The binder covered one face of a helix in the metazoan SH3 domain-binding glutamic acid-rich-like protein, a surface where leucine and methionine side chains lay among lysines, a glutamine and an aspartate. Nothing here was measured: the structures and the effects on binding are all computational predictions.

Target sequence: MSEIRVYYSSVSGCLKTKKQQQHILMVLDGRKIVHTDVDVTQDPENKDKMRRIACNDAALPPQICNGDQYCGDYEGFLNAVEEEKLTEFLKL

Starting minibinder, 64 residues: DQTNYPPTKADYLLLRFIREWEEMLAAIPDDHEDAREIKDMIRFFKRQLRRHRREMDREWRASQ

The two are predicted to dock like this:
Amino acid sequence: MSEIRVYYSSVSGCLKTKKQQQHILMVLDGRKIVHTDVDVTQDPENKDKMRRIACNDAALPPQICNGDQYCGDYEGFLNAVEEEKLTEFLKL
Amino acid sequence: DQTNYPPTKADYLLLRFIREWEEMLAAIPDDHEDAREIKDMIRFFKRQLRRHRREMDREWRASQ
Repeated sequence: MSEIRVYYSSVSGCLKTKKQQQHILMVLDGRKIVHTDVDVTQDPENKDKMRRIACNDAALPPQICNGDQYCGDYEGFLNAVEEEKLTEFLKL
Repeated sequence: DQTNYPPTKADYLLLRFIREWEEMLAAIPDDHEDAREIKDMIRFFKRQLRRHRREMDREWRASQ
């Protein structure tokens, strides 16, 4: 059973991050991939979980996982889209 | 604008993104360094919404 989660920030001082997050959400929705969006600003535990799954205590949103498995950040997502390997990237 | 098909998740998502960028634009002065980039994003998502609506209209008509 897959549990795709996209960790994102609803409060961003960076337009780049906002664009990246919206691109991920638009693509996942357009391909009808069921996912849950997790806002790291709503609860500090969400940011901590994101960083633990990414194995990177400096990780910033967006980050994508499937259950307990780390899928990647925006760079990985974009590469997967361009190579037509999104299903493999999401570990589906 | 009105659509002939029932609104989809993509309709709501794209409309939400457009609103977010429009609110950002309204909160800055016209000569702000980010103004052009924000306008480009509004234009981009409006284009995506029009493409989505045209595709849904075709599917809706074909299903009648």

Two binder helices met this surface. From the first, K9 and L13 lay against target D29, L14 against target M26, and F17 across target Q22 and L25, while E20, W21 and M24 gathered around target K18. From the second, D34, E37 and M41 covered target L15 and K19, and F44 and F45 reached target M26.

The first mutant, E22Q, was predicted to leave binding essentially unchanged. This first-helix position of the binder made no lasting contact as either glutamate or glutamine, and the starting design remained the running best.

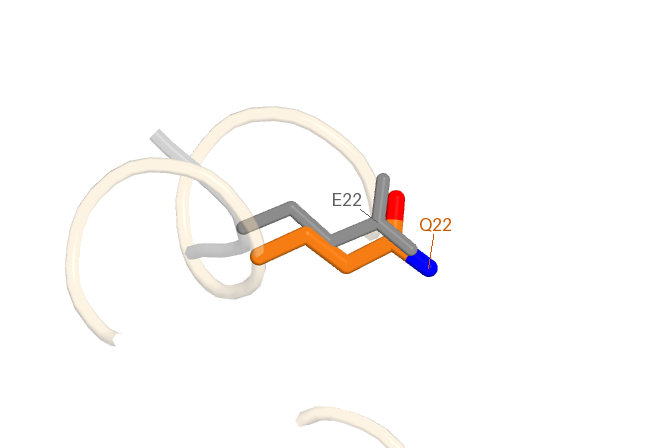
Binder mutation E22Q, with the old side chain gray and the new one orange; target residues, blue in these close-ups, are too distant to appear here. The close-ups each come from a single predicted structure, whose polar contacts are dashed; the text follows the consensus of the predictions, so the two can differ.

K39R with D57E was likewise computed to be neutral. Both second-helix mutations preserved charge, and neither position engaged the target steadily before or after.

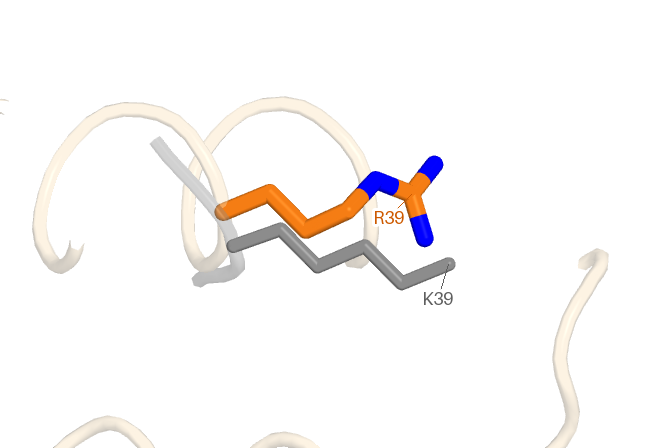
Binder mutation K39R, with no target residue near enough to draw.

K9P had no appreciable predicted effect. The lysine had rested against target D29, which proline only grazed. Elsewhere, binder L13 and F17 picked up target M26 and binder M24 reached target L15, while binder F44 let go of M26, so gains may have offset losses.

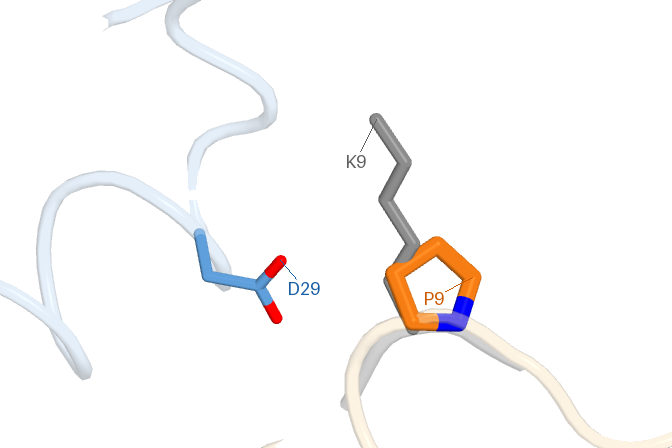
Binder mutation K9P beside target D29.

W21Q with M24L was predicted to impair binding severely. The tryptophan had spread across target L15, K18, K19 and Q22 and hydrogen-bonded to Q22, with the methionine leaning on K18. The mutant could not be placed reliably on the target. Glutamine probably could not replace a broad ring lying against leucine and the hydrocarbon stems of lysines, although M24L may have contributed.

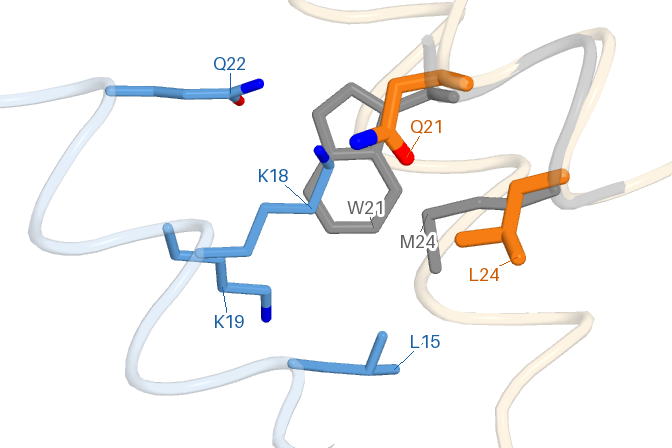
Binder mutations W21Q and M24L, laid onto the earlier design's pose, with target L15, K18, K19 and Q22.

W21S with M24D was computed to be strongly unfavorable, again leaving no trustworthy binding arrangement. Aspartate might in principle pair with target K18, but these short polar side chains removed much of the nonpolar surface facing that patch. Neither double mutant separated the roles of binder W21 and M24.

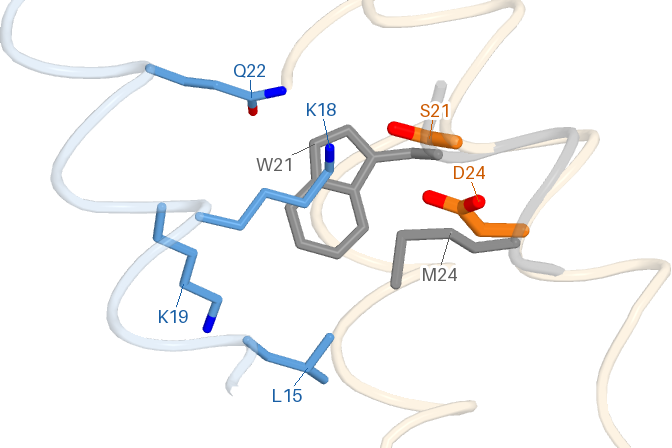
Binder mutations W21S and M24D, laid onto the earlier design's pose, with target L15, K18, K19 and Q22.

In the second helix, D34H was predicted to make little difference. Histidine lay against target L15 just as aspartate had, suggesting that this contact did not depend on a negative charge.

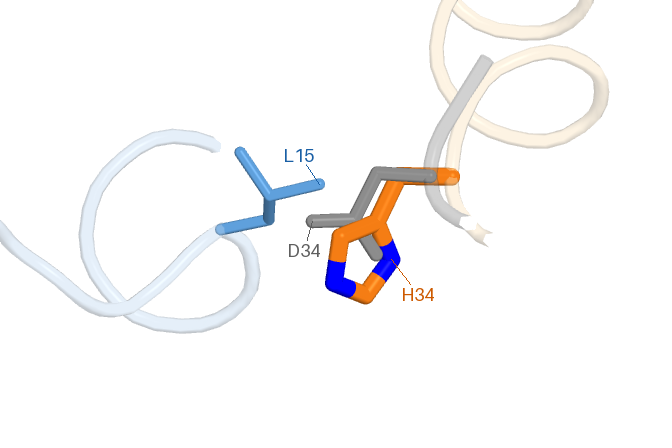
Binder mutation D34H beside target L15.

F17R was predicted to diminish binding greatly. The phenylalanine had covered target Q22 and L25 in the middle of the site, and with arginine no dependable placement emerged. The likely cost was trading a flat hydrophobic ring for a charge that would be hard to bury against leucine.

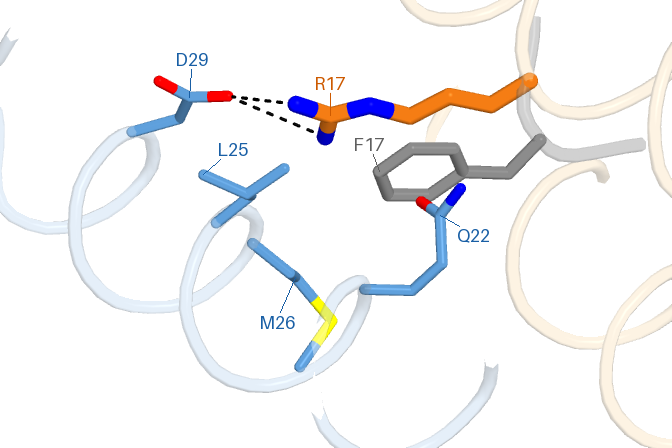
Binder mutation F17R with target Q22, L25, M26 and D29.

The binder mutations L13T and L15M together were predicted to improve binding. L13 had simply pressed against target D29, whereas threonine hydrogen-bonded to it; binder position 15 had no persistent contact in either form. A hydroxyl suits a carboxylate better than a hydrocarbon does, making T13 the likelier cause, though it was not tested alone. Both mutations were carried forward in the new running best.

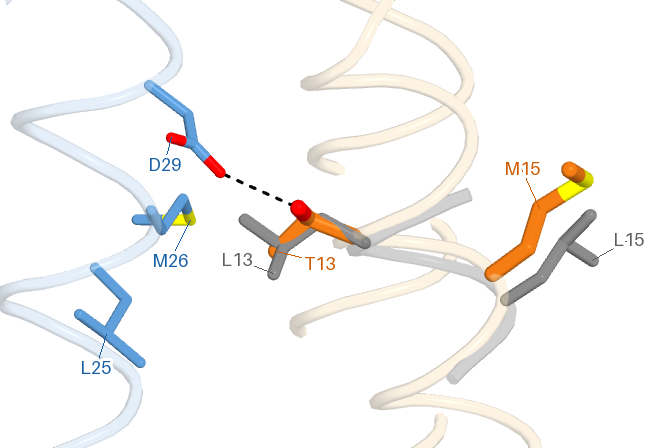
Binder mutations L13T and L15M with target L25, M26 and D29.

Against that design, I38S with Q48I was computed to be highly unfavorable. In the second helix, I38 had just brushed target L15 and serine made no stable contact, while position 48 touched target M26 as either residue. Binder F44 lost M26, and binder M24 gained target L15. These modest shifts do not explain so large a drop; serine may have weakened packing between the binder's own helices, but neither mutation was isolated.

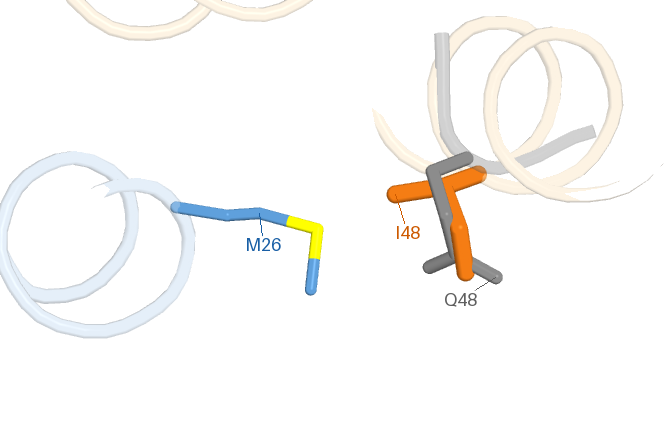
Binder mutation Q48I beside target M26.

A10L was predicted to boost binding. Alanine at this first-helix position had reached only target D29, whereas leucine extended over target M26, D29 and G30. The larger side chain plausibly filled the space left open by the glycine and added hydrophobic contact with the methionine. It joined T13 and M15 in the running best.

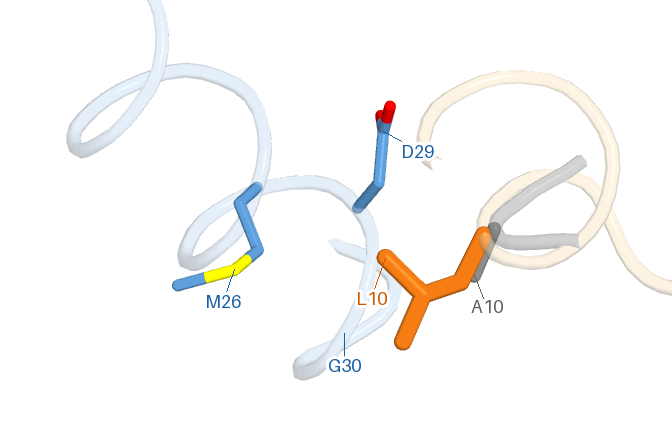
Binder mutation A10L with target M26, D29 and G30.

F45Y left predicted binding about where it was. Tyrosine kept the ring's contacts with target Q22 and M26 and added a hydrogen bond to Q22. That bond may only have repaid the cost of taking the hydroxyl out of water, and the mutation was not kept.

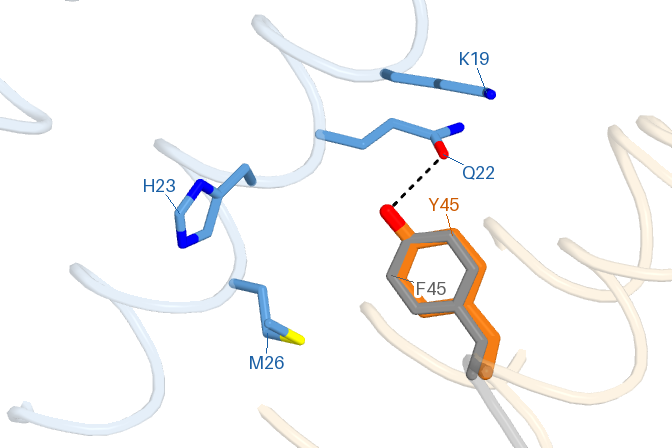
Binder mutation F45Y with target K19, Q22, H23 and M26.

Next door, F44Y was computed to be neutral. Either ring lay against target M26, consistent with the general compatibility of aromatic faces and methionine.

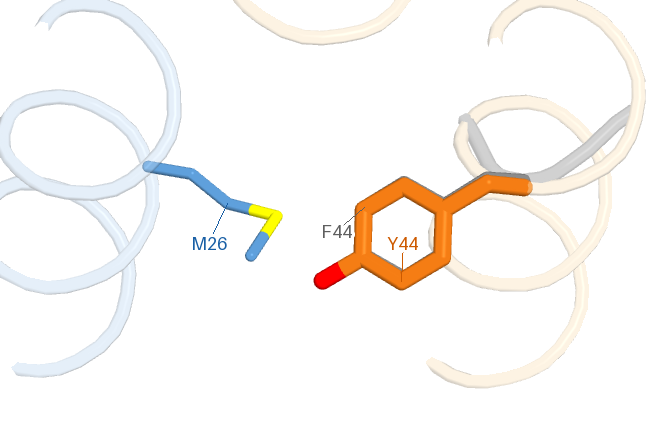
Binder mutation F44Y beside target M26.

F44D was predicted to impair binding. The contact with target M26 disappeared, and the short, charged aspartate found no other partner. Lost hydrophobic cover is a reasonable explanation, though perhaps a partial one, since the K9P mutant had shed the same contact without penalty while other residues moved onto M26.

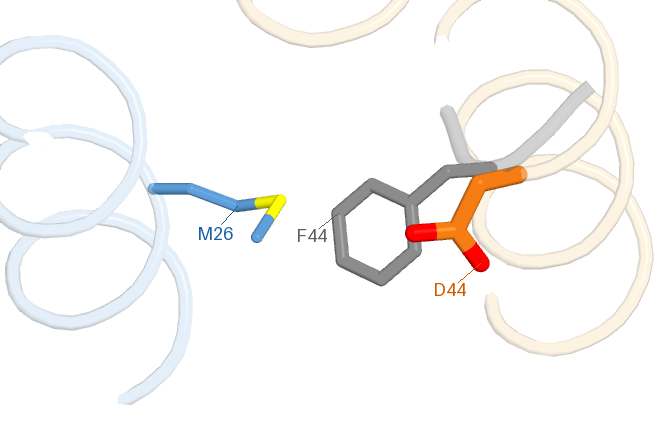
Binder mutation F44D beside target M26.

F45Q was predicted neither to improve nor to impair binding. Glutamine gave up the ring's packing against target Q22 and M26 but hydrogen-bonded to Q22. Binder F17 gained contact with M26, while binder L10 lost target G30 and binder E20 lost its hydrogen bond to Q22. A ring at position 45 thus appeared dispensable, perhaps because the new bond and F17 compensated.

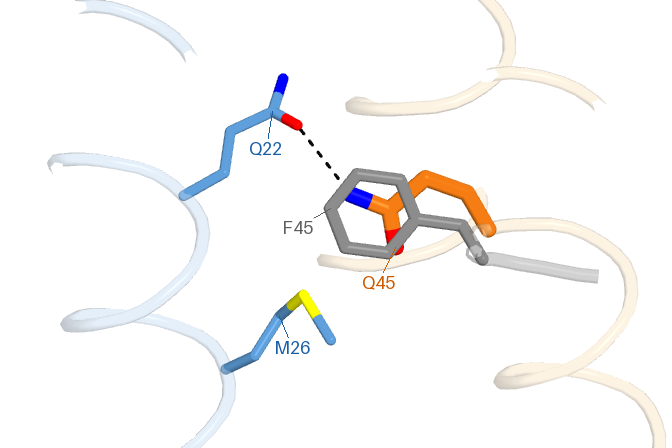
Binder mutation F45Q with target Q22 and M26.

L10T was computed to be unfavorable. Where leucine had covered target M26, D29 and G30, threonine only skimmed D29 and G30. Together with the earlier alanine, this suggested that position 10 needed enough nonpolar length to reach the methionine.

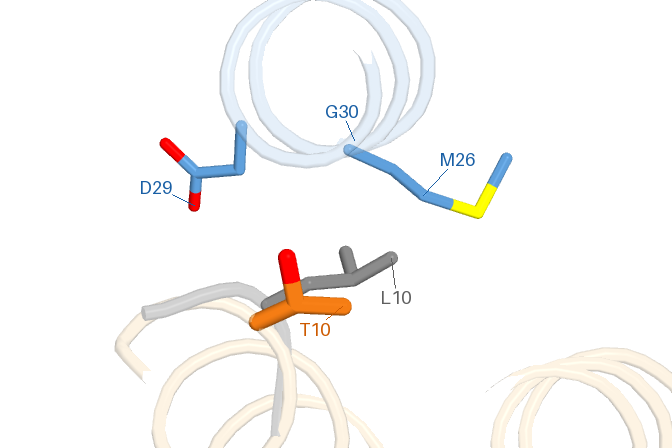
Binder mutation L10T with target M26, D29 and G30.

I38H produced no clear change in predicted binding. Histidine settled against target L15, which isoleucine had scarcely reached, yet the fuller contact brought no evident benefit. Position 38 could therefore accept at least one bulky polar residue.

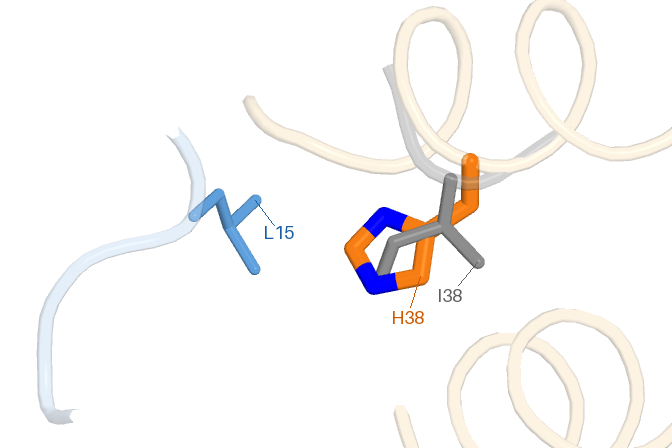
Binder mutation I38H beside target L15.

K9I with F44R was predicted to diminish binding. In the running best, K9 both lay against target D29 and formed a salt bridge with it; isoleucine kept the contact without the charge pairing. Arginine at 44, like aspartate before it, failed to hold target M26. Either loss, or both, could have been responsible.

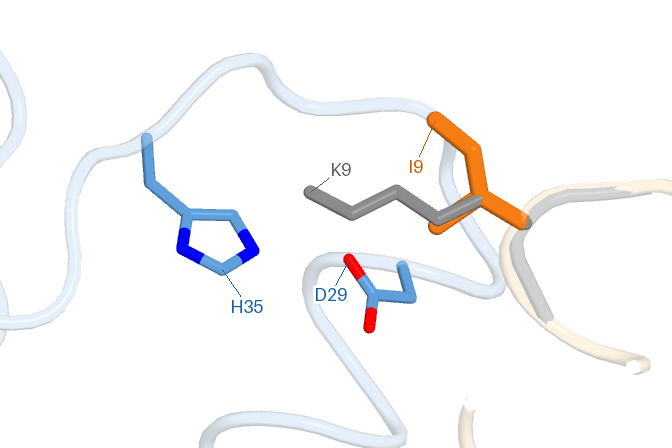
Binder mutation K9I with target D29 and H35.

K9R with R54E was computed to be neutral. Arginine preserved the packing and salt bridge with target D29 and also paired with target D37, while binder position 54, in the second helix, had no steady partner either way. The added salt bridge may have been too exposed to water to contribute much.

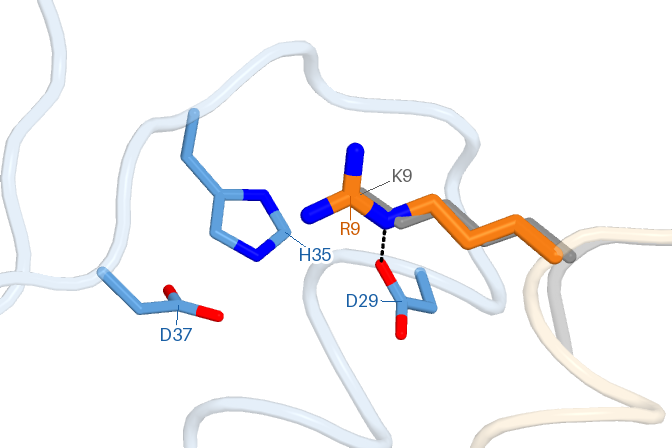
Binder mutation K9R with target D29, H35 and D37.

The best design overall carried A10L, L13T and L15M. Together these were predicted to improve binding greatly over the start, and the interface was modelled with confidence.

Final sequence: DQTNYPPTKLDYTLMRFIREWEEMLAAIPDDHEDAREIKDMIRFFKRQLRRHRREMDREWRASQ

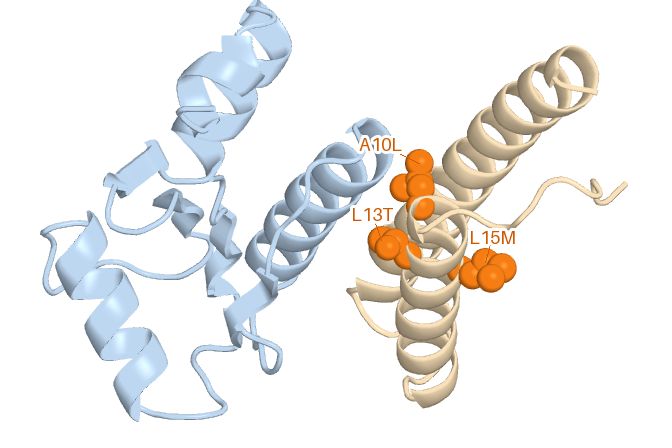
The whole final complex, with the target pale blue, the binder pale orange and the side chains that differ from the start as orange spheres.

For this target, the predictions favored hydrophobic cover along the exposed helix, with polar partners for its charged groups. At the centre, they favored an aromatic F17 over target Q22 and L25, and the pair W21 and M24 over the patch formed by target L15, K18, K19 and Q22. Binder E20 and E37 formed salt bridges with target K18 and K19 respectively, though neither was varied. Around target M26, the preference was for a leucine-sized nonpolar side chain at binder position 10 and a ring, phenylalanine or tyrosine, at 44. Near target D29, threonine at binder position 13 and lysine or arginine at 9 appeared suitable, although that evidence came from paired mutations.

Binder positions 34 and 45 were more forgiving, and extra hydrogen bonds or salt bridges did not automatically help. The predictions argued against arginine at 17, replacing W21 and M24 together, a short side chain at 10, a charged one at 44, and the combination of I38S with Q48I.